Interviewer: The target is the antitoxin HicB from an Acidaminococcaceae bacterium, and the starting design is a 63-residue minibinder.

Target sequence: MLAVEQLSRSSSEVRKEWSSTIDATVRLRPQFIQRTHDNITMLNTVMLAELLGNCKLHASLYQEPDGSITASVDEIDVIENGATMDECLDNLLMALKEYARDYYEEFDYWSAAPNRRAHLPYVIKLLTTSDEILRRDIICHAGKN

Starting binder: HIHFRAAVEKFMEKEKAMRTVEEHLRSGKKEISREFTAANGRRYRVVVRRKDSGIIRVFLELL

Predicted structure:
């Protein structure tokens, strides 16, 4: 028995109290909902992004002979390039966000693939977190040649 | 529409990338991939994938 089950309301009760439940989700705290075999948490997106605050990506950096920068993300196998570091990271972030959207839109396909189920926390972070914070949470390091 | 990520345009010759897209279209598969060695000496995997929307994405993975 999960401790949250003692704090949960039935889906029928939540449905009757929908407006106040939404308001409480946004302004107070997570709402816990129970069906016979399911425990569900309704959570505002700001709080979800805070909970994922320690979920960080790591990018291996390579300098190309022409002076451009290549970045390869360790966790998701995304790679991008740019003429400058800023351009490279912008392209990398764009590619990561495209991956996360594709993952969500075709969830059964992506979540069922070997080695891709572990991407879920990063996918959610990419969908729920501002570009400013995402850019900060990509930890760069020198790549191996 | 075909969407090439920046790394593909950087490391893969345009004609080769288009041939890979043509192979993908002929295959009828959701996704194909091919390995190649770029001019910088690194080996990459190019991936061509069709979304359910019909958009074709072309991107690289590091080997």
């Amino acid at each position: 028995m999960l401790a949250v089950e003692q704090l949960s309301r039935s889906s029928s009760e939540v449905r009757k109290e929908w407006s106040s439940t939404i308001d409480a989700t946004v302004r107070l705290r997570p709402q816990f909902i129970q069906r016979t075999h399911d425990n569900i948490t309704m959570l505002n997106t700001v709080m979800l992004a805070e909970l994922l605050g320690n979920c960080k990506l790591h990018a291996s950096l390579y300098q190309e002979p022409d002076g451009s920068i290549t970045a390869s993300v360790d966790e998701i196998d995304v790679i991008e390039n740019g003429a400058t570091m800023d351009e490279c990271l912008d392209n990398l972030l764009m590619a990561l966000k495209e991956y996360a959207r594709d993952y969500y839109e075709e969830f059964d396909y992506w979540s069922a693939a070997p080695n891709r189920r572990a991407h879920l926390p990063y996918v959610i972070k990419l969908l729920t977190t501002s570009d400013e914070i995402l850019r900060r949470d990509i930890i760069c390091h020198a790549g191996k040649n | 529409h075909i969407h090439f990520r920046a790394a593909v345009e950087k490391f893969m010759e345009k004609e080769k990338a288009m041939r890979t897209v043509e192979e993908h279209l002929r295959s009828g598969k959701k996704e194909i991939s091919r390995e190649f060695t770029a001019a910088n000496g690194r080996r990459y995997r190019v991936v061509v994938r069709r979304k359910d929307s019909g958009i074709i994405r072309v991107f690289l993975e590091l080997l």

How do they fit together?

Designer: The binder lays its first helix, its third and fourth strands and nearby loops across an acidic surface. Its helix meets the target's strands around Glu64, Glu80 and Asn81, while its Lys30, Lys51 and Arg57 reach carboxylates between the target's Glu98 and Glu106. Every structure and binding outcome here comes from a model, and none is measured. Each edit is compared with the parent sequence, meaning the best design so far.

Interviewer: Phe11, in the binder's helix, rests against the target's Glu64, Thr70 and Asn81. Is p.Phe11His harmful or helpful?

Designer: Neither, according to the prediction, so Phe11 stays. Histidine still touches Glu64 and hydrogen-bonds to Thr70, perhaps making up for the lost contact with Asn81.

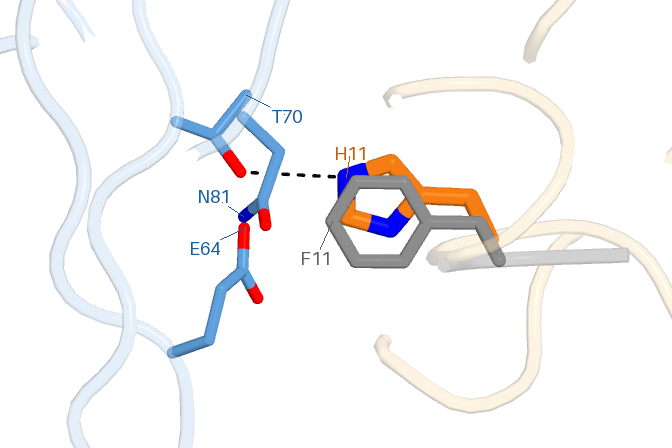
The p.Phe11His edit near the target's Glu64, Thr70 and Asn81, with the old side chain gray, the new one orange and target residues blue. The close-ups each come from a single predicted structure, whose polar contacts are dashed; a bond that most other predictions lack is treated as absent in the text.

Interviewer: At the same position, does p.Phe11Tyr improve binding, or is it a liability?

Designer: It's a predicted liability, although tyrosine hydrogen-bonds to the target's Glu64 and Thr70. It stops packing against Thr70 and Asn81, and may be too long for a spot that accepts phenylalanine or histidine.

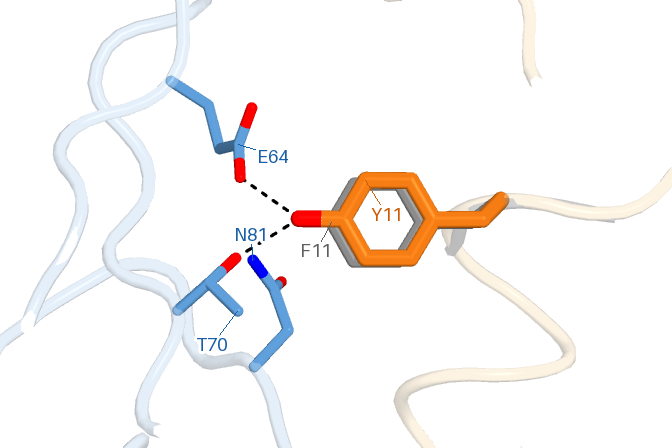
The p.Phe11Tyr edit with the target's Glu64, Thr70 and Asn81.

Interviewer: Arg42, on the binder's third strand, lies against the target's Tyr62 and forms a salt bridge with Glu64. If I'm considering ordering p.Arg42His, does it bind better or worse?

Designer: Far worse, in the prediction. The model can't place this design reliably, so its contacts are unknown. Histidine is shorter and mostly uncharged, and probably can't replace that salt bridge.

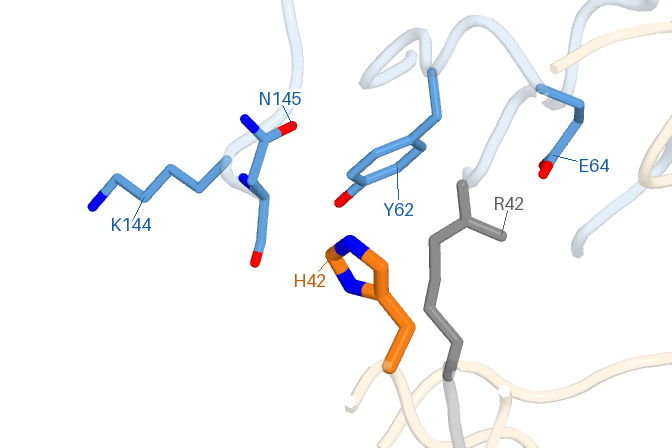
The p.Arg42His variant laid onto the parent's pose, near the target's Tyr62 and Glu64.

Interviewer: Ala6, in the binder's helix, makes a backbone hydrogen bond to the target's Glu80. Would you classify binding with p.Ala6His as increased, decreased or unchanged?

Designer: Increased, as modelled, and this design becomes the parent sequence. Histidine keeps the backbone bond and also leans on the target's Asn81, likely covering surface that alanine can't reach.

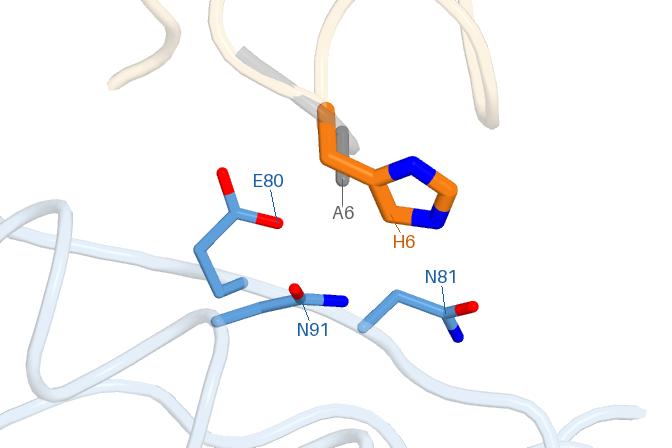
The p.Ala6His edit with the target's Glu80, Asn81 and Asn91.

Interviewer: The binder's loop residue Asp52 touches the target's Glu106 and bonds to it through the backbone, despite their like charges. What would you anticipate from p.Asp52Asn?

Designer: Essentially no predicted change, so Asp52 remains. Asparagine keeps those contacts without the repulsion, but the binder's Arg49 loses a salt bridge to Glu106, possibly cancelling the benefit.

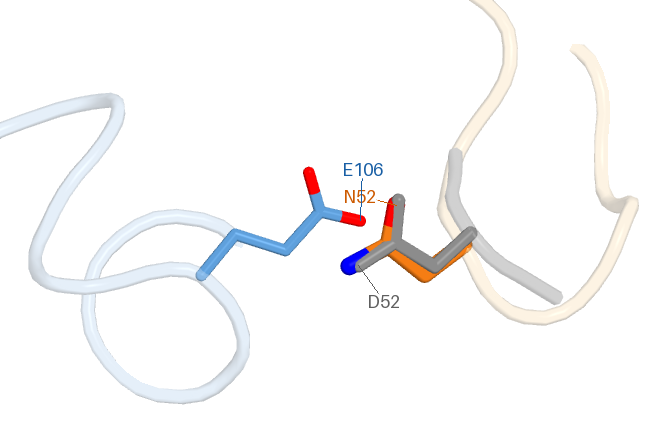
The p.Asp52Asn edit beside the target's Glu106.

Interviewer: Lys51, on the binder's third strand, forms salt bridges with the target's Asp102 and Glu105. Following p.Lys51Tyr, how does the design compare with the parent sequence?

Designer: It's predicted to bind worse. Tyrosine hydrogen-bonds to Asp102 and touches the target's Glu106 and Trp110, but that seems a poor exchange for a positive charge among carboxylates.

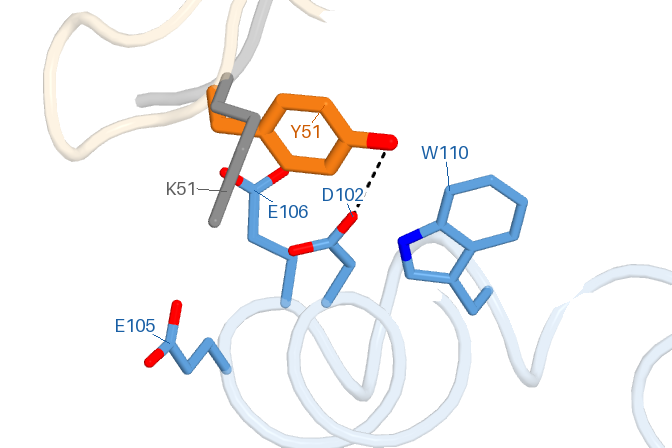
The p.Lys51Tyr edit with the target's Asp102, Glu105, Glu106 and Trp110.

Interviewer: His3, on the binder's first strand, has no consistent contact with the target. Is p.His3Arg helpful or harmful?

Designer: Neither, the model suggests, and His3 is kept. Arginine finds no lasting partner either, so extra positive charge seems to offer little without a carboxylate to pair with.

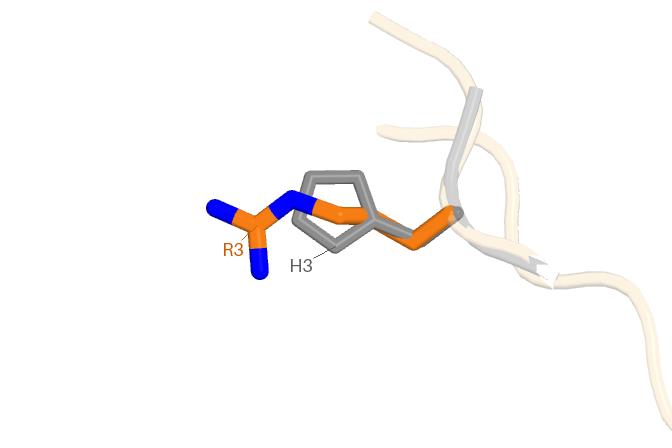
The p.His3Arg edit, with no target residue near enough to draw.

Interviewer: Glu61, on the binder's fourth strand, sits against the target's similarly charged Asp77. Is p.Glu61Asn an improvement or a liability?

Designer: A large predicted liability. Asn61 instead touches the target's Ala113 and hydrogen-bonds to Arg116, while the binder's His6 leaves the target's Asn81. That suggests the binder shifts, though the contacts don't explain why removing a repulsion costs so much.

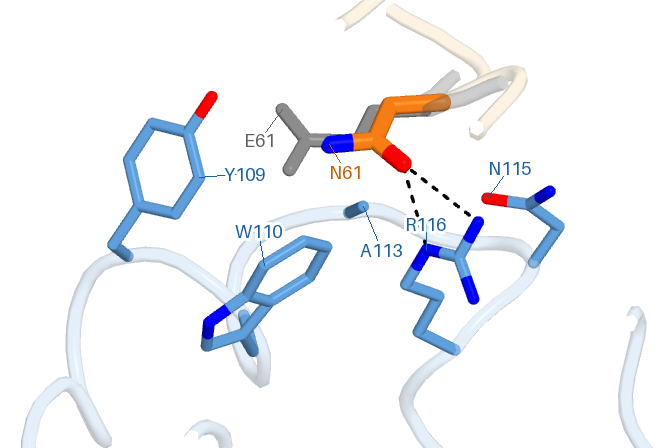
The p.Glu61Asn edit, with the parent laid onto the new pose, near the target's Trp110, Ala113 and Arg116.

Interviewer: Ile2, on the binder's first strand, makes no sustained target contact. Should I expect better or worse binding if I order p.Ile2Val?

Designer: Expect about the same, so the parent sequence stands. Valine also stays clear of the target, and as another branched hydrophobic residue it probably suits the strand equally well.

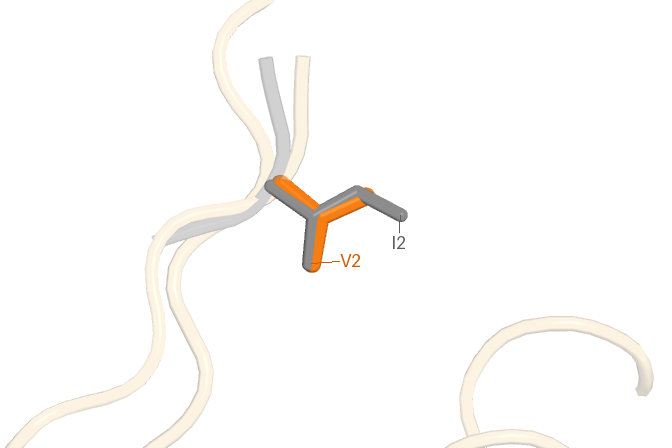
The p.Ile2Val edit, with no target residue close enough to show.

Interviewer: In the parent sequence, Arg49 on the third strand pairs with the target's Glu106 and lies against Tyr109 and Trp110. Does p.Arg49Lys leave binding increased, decreased or unchanged?

Designer: Unchanged in the model, and the edit isn't adopted. Lysine reproduces the salt bridge and the packing against the rings, so nothing here seems to require arginine specifically.

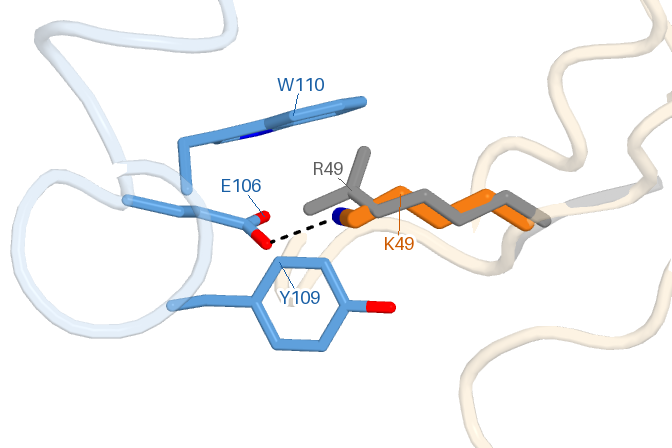
The p.Arg49Lys edit with the target's Glu106, Tyr109 and Trp110.

Interviewer: Tyr44, also on the binder's third strand, presses against the target's Ile79. What outcome would you anticipate for p.Tyr44Gln?

Designer: A steep predicted decline. Glutamine only grazes Ile79. The broad ring probably shields this hydrophobic spot from water in a way a flexible polar side chain can't.

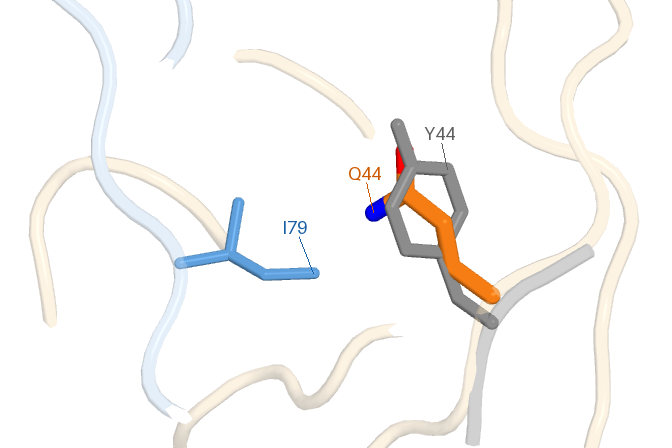
The p.Tyr44Gln edit beside the target's Ile79.

Interviewer: Lys10, in the binder's helix, forms a salt bridge with the target's Asp66, hydrogen-bonds to Ser68 and touches Asn81. How does p.Lys10Thr compare with the parent sequence?

Designer: Its computed binding is weaker. Threonine retains only the Asn81 contact, presumably lacking both the reach and the charge to engage the others.

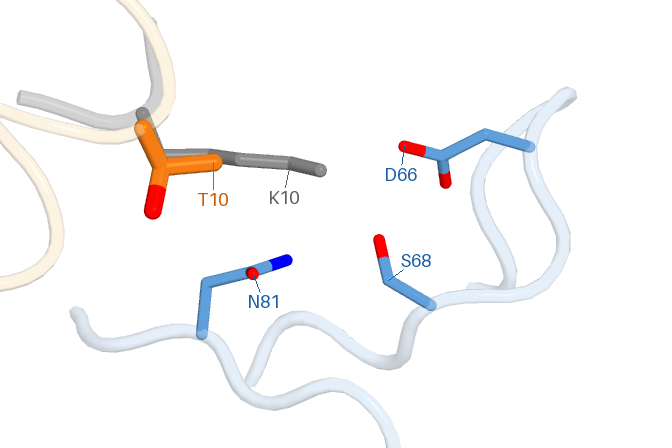
The p.Lys10Thr edit with the target's Asp66, Ser68 and Asn81.

Interviewer: Return to the binder's Lys51, paired with the target's Asp102 and Glu105. Is p.Lys51Asp harmful or helpful?

Designer: Very harmful, the prediction says. The salt bridges vanish and a negative charge now faces Asp102. Tyrosine only removes the attraction, whereas aspartate adds repulsion, which plausibly explains the larger drop.

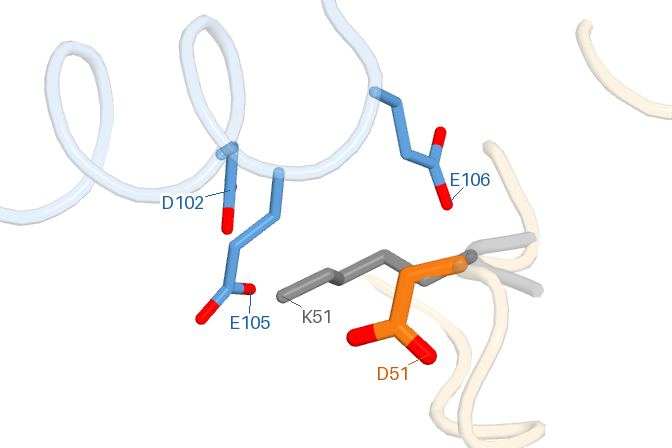
The p.Lys51Asp edit with the target's Asp102, Glu105 and Glu106.

Interviewer: Lys30, in a binder loop, makes a salt bridge with the target's Glu106 and rests on Tyr109. Does p.Lys30Tyr improve binding, or is it a liability?

Designer: It's a liability in the model. Tyrosine holds no stable contact with the target, even with Tyr109's ring. The charge pairing is probably what draws this side chain in.

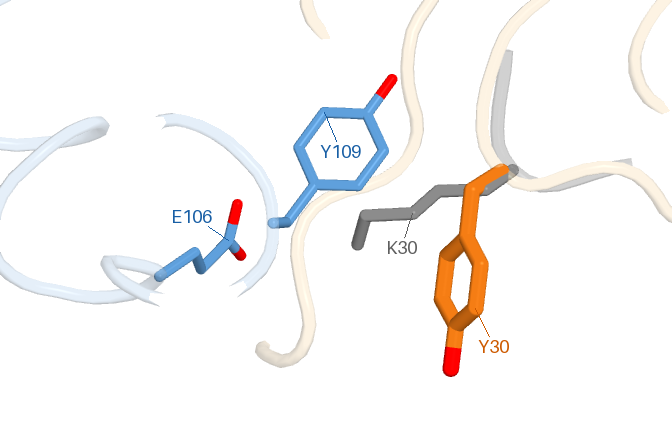
The p.Lys30Tyr edit with the target's Glu106 and Tyr109.

Interviewer: Arg57, on the binder's fourth strand, lies against the target's Glu98 and Asp102 and forms salt bridges with them. If I order p.Arg57Asn, is binding better or worse?

Designer: Worse; predicted binding drops. Asparagine manages only a hydrogen bond to Asp102. Spanning these carboxylates appears to take a long, positively charged side chain.

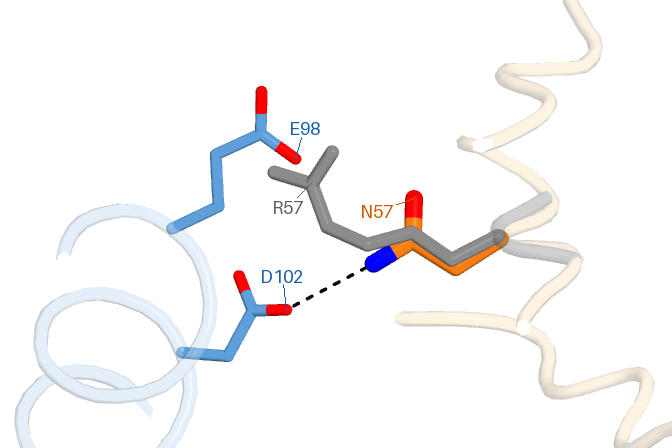
The p.Arg57Asn edit with the target's Glu98 and Asp102.

Interviewer: Ala7, in the binder's helix, nestles against the target's Glu80 and hydrogen-bonds to it through the backbone. How would you classify binding with p.Ala7Ser?

Designer: Predicted to be unchanged, so Ala7 stays. Serine preserves the same contacts, and is evidently small enough to fit without its hydroxyl adding anything.

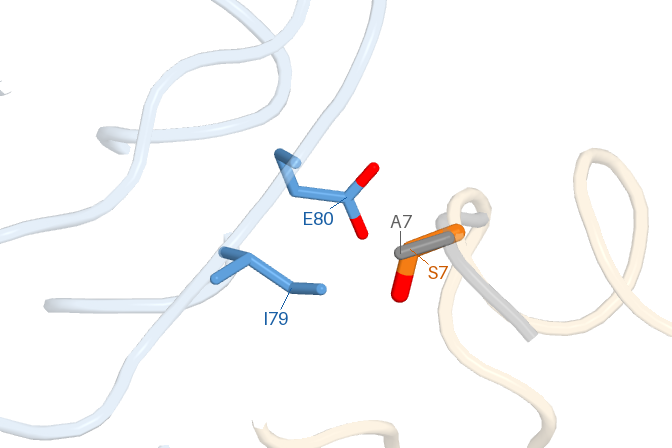
The p.Ala7Ser edit with the target's Ile79 and Glu80.

Interviewer: Back to the binder's Arg49, which contacts the target's Glu106, Tyr109 and Trp110. What would you anticipate from p.Arg49Val?

Designer: A predicted improvement, making this the new parent sequence. Valine gives up Glu106 and Tyr109 but keeps Trp110, which the binder's Phe59 now touches too. The binder's His6 also gains packing against the target's Glu80. A short, strand-favoring side chain may let hydrophobic groups gather around the tryptophan more closely than arginine or lysine allows.

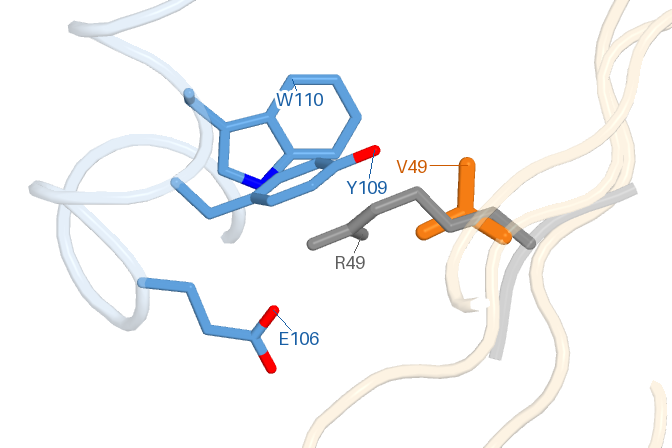
The p.Arg49Val edit with the target's Glu106, Tyr109 and Trp110.

Interviewer: The binder's Ala7 still sits against the target's Glu80. Following p.Ala7Leu, how does the design compare with the parent sequence?

Designer: It's expected to bind worse. Leucine keeps the backbone bond and touches the target's Ile79, Glu80 and Asn81. However, the binder's Phe11 comes away from Thr70 and Asn81, and its Tyr44 from Ile79. Unlike serine, leucine probably crowds out its neighbors.

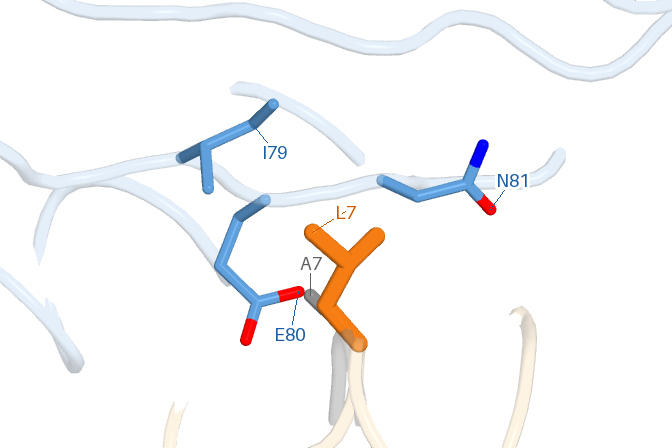
The p.Ala7Leu edit with the target's Ile79, Glu80 and Asn81.

Interviewer: Which design is best overall?

Designer: The one carrying p.Ala6His and p.Arg49Val. It's predicted to bind far better than the starting design, with a confidently modelled interface.

Final binder: HIHFRHAVEKFMEKEKAMRTVEEHLRSGKKEISREFTAANGRRYRVVVVRKDSGIIRVFLELL

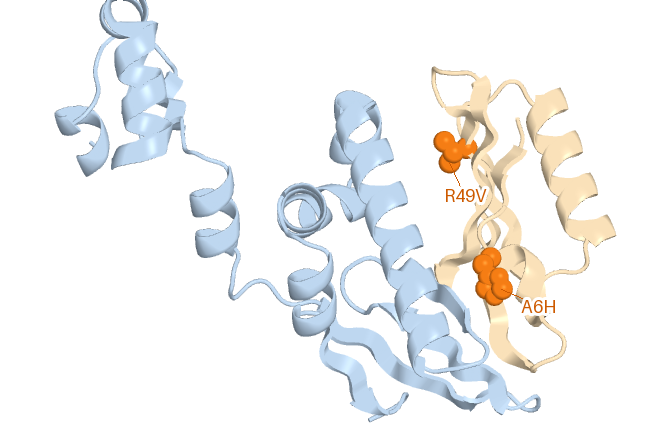
The whole final complex, with the target pale blue, the binder pale orange and side chains that differ from the start as orange spheres.

Interviewer: So what does this target want from a binder?

Designer: The predictions favor long, positive side chains placed at its carboxylates: the binder's Lys10 at Asp66, Lys30 at Glu106, Arg42 at Glu64, Lys51 at Asp102 and Glu105, and Arg57 at Glu98 and Asp102. They also favor covering its hydrophobic spots, with the binder's Tyr44 on Ile79 and a compact Val49, joined by Phe59, on Trp110.

Along the binder's helix, they favor histidine at position 6, a small residue at 7, and phenylalanine or histidine at 11. They argue against bulk at 7, tyrosine at 11, glutamine at 44, and neutralizing those lysines and arginines, or worse, making 51 acidic. They also favor keeping the binder's Glu61, despite its like-charged neighbor on the target.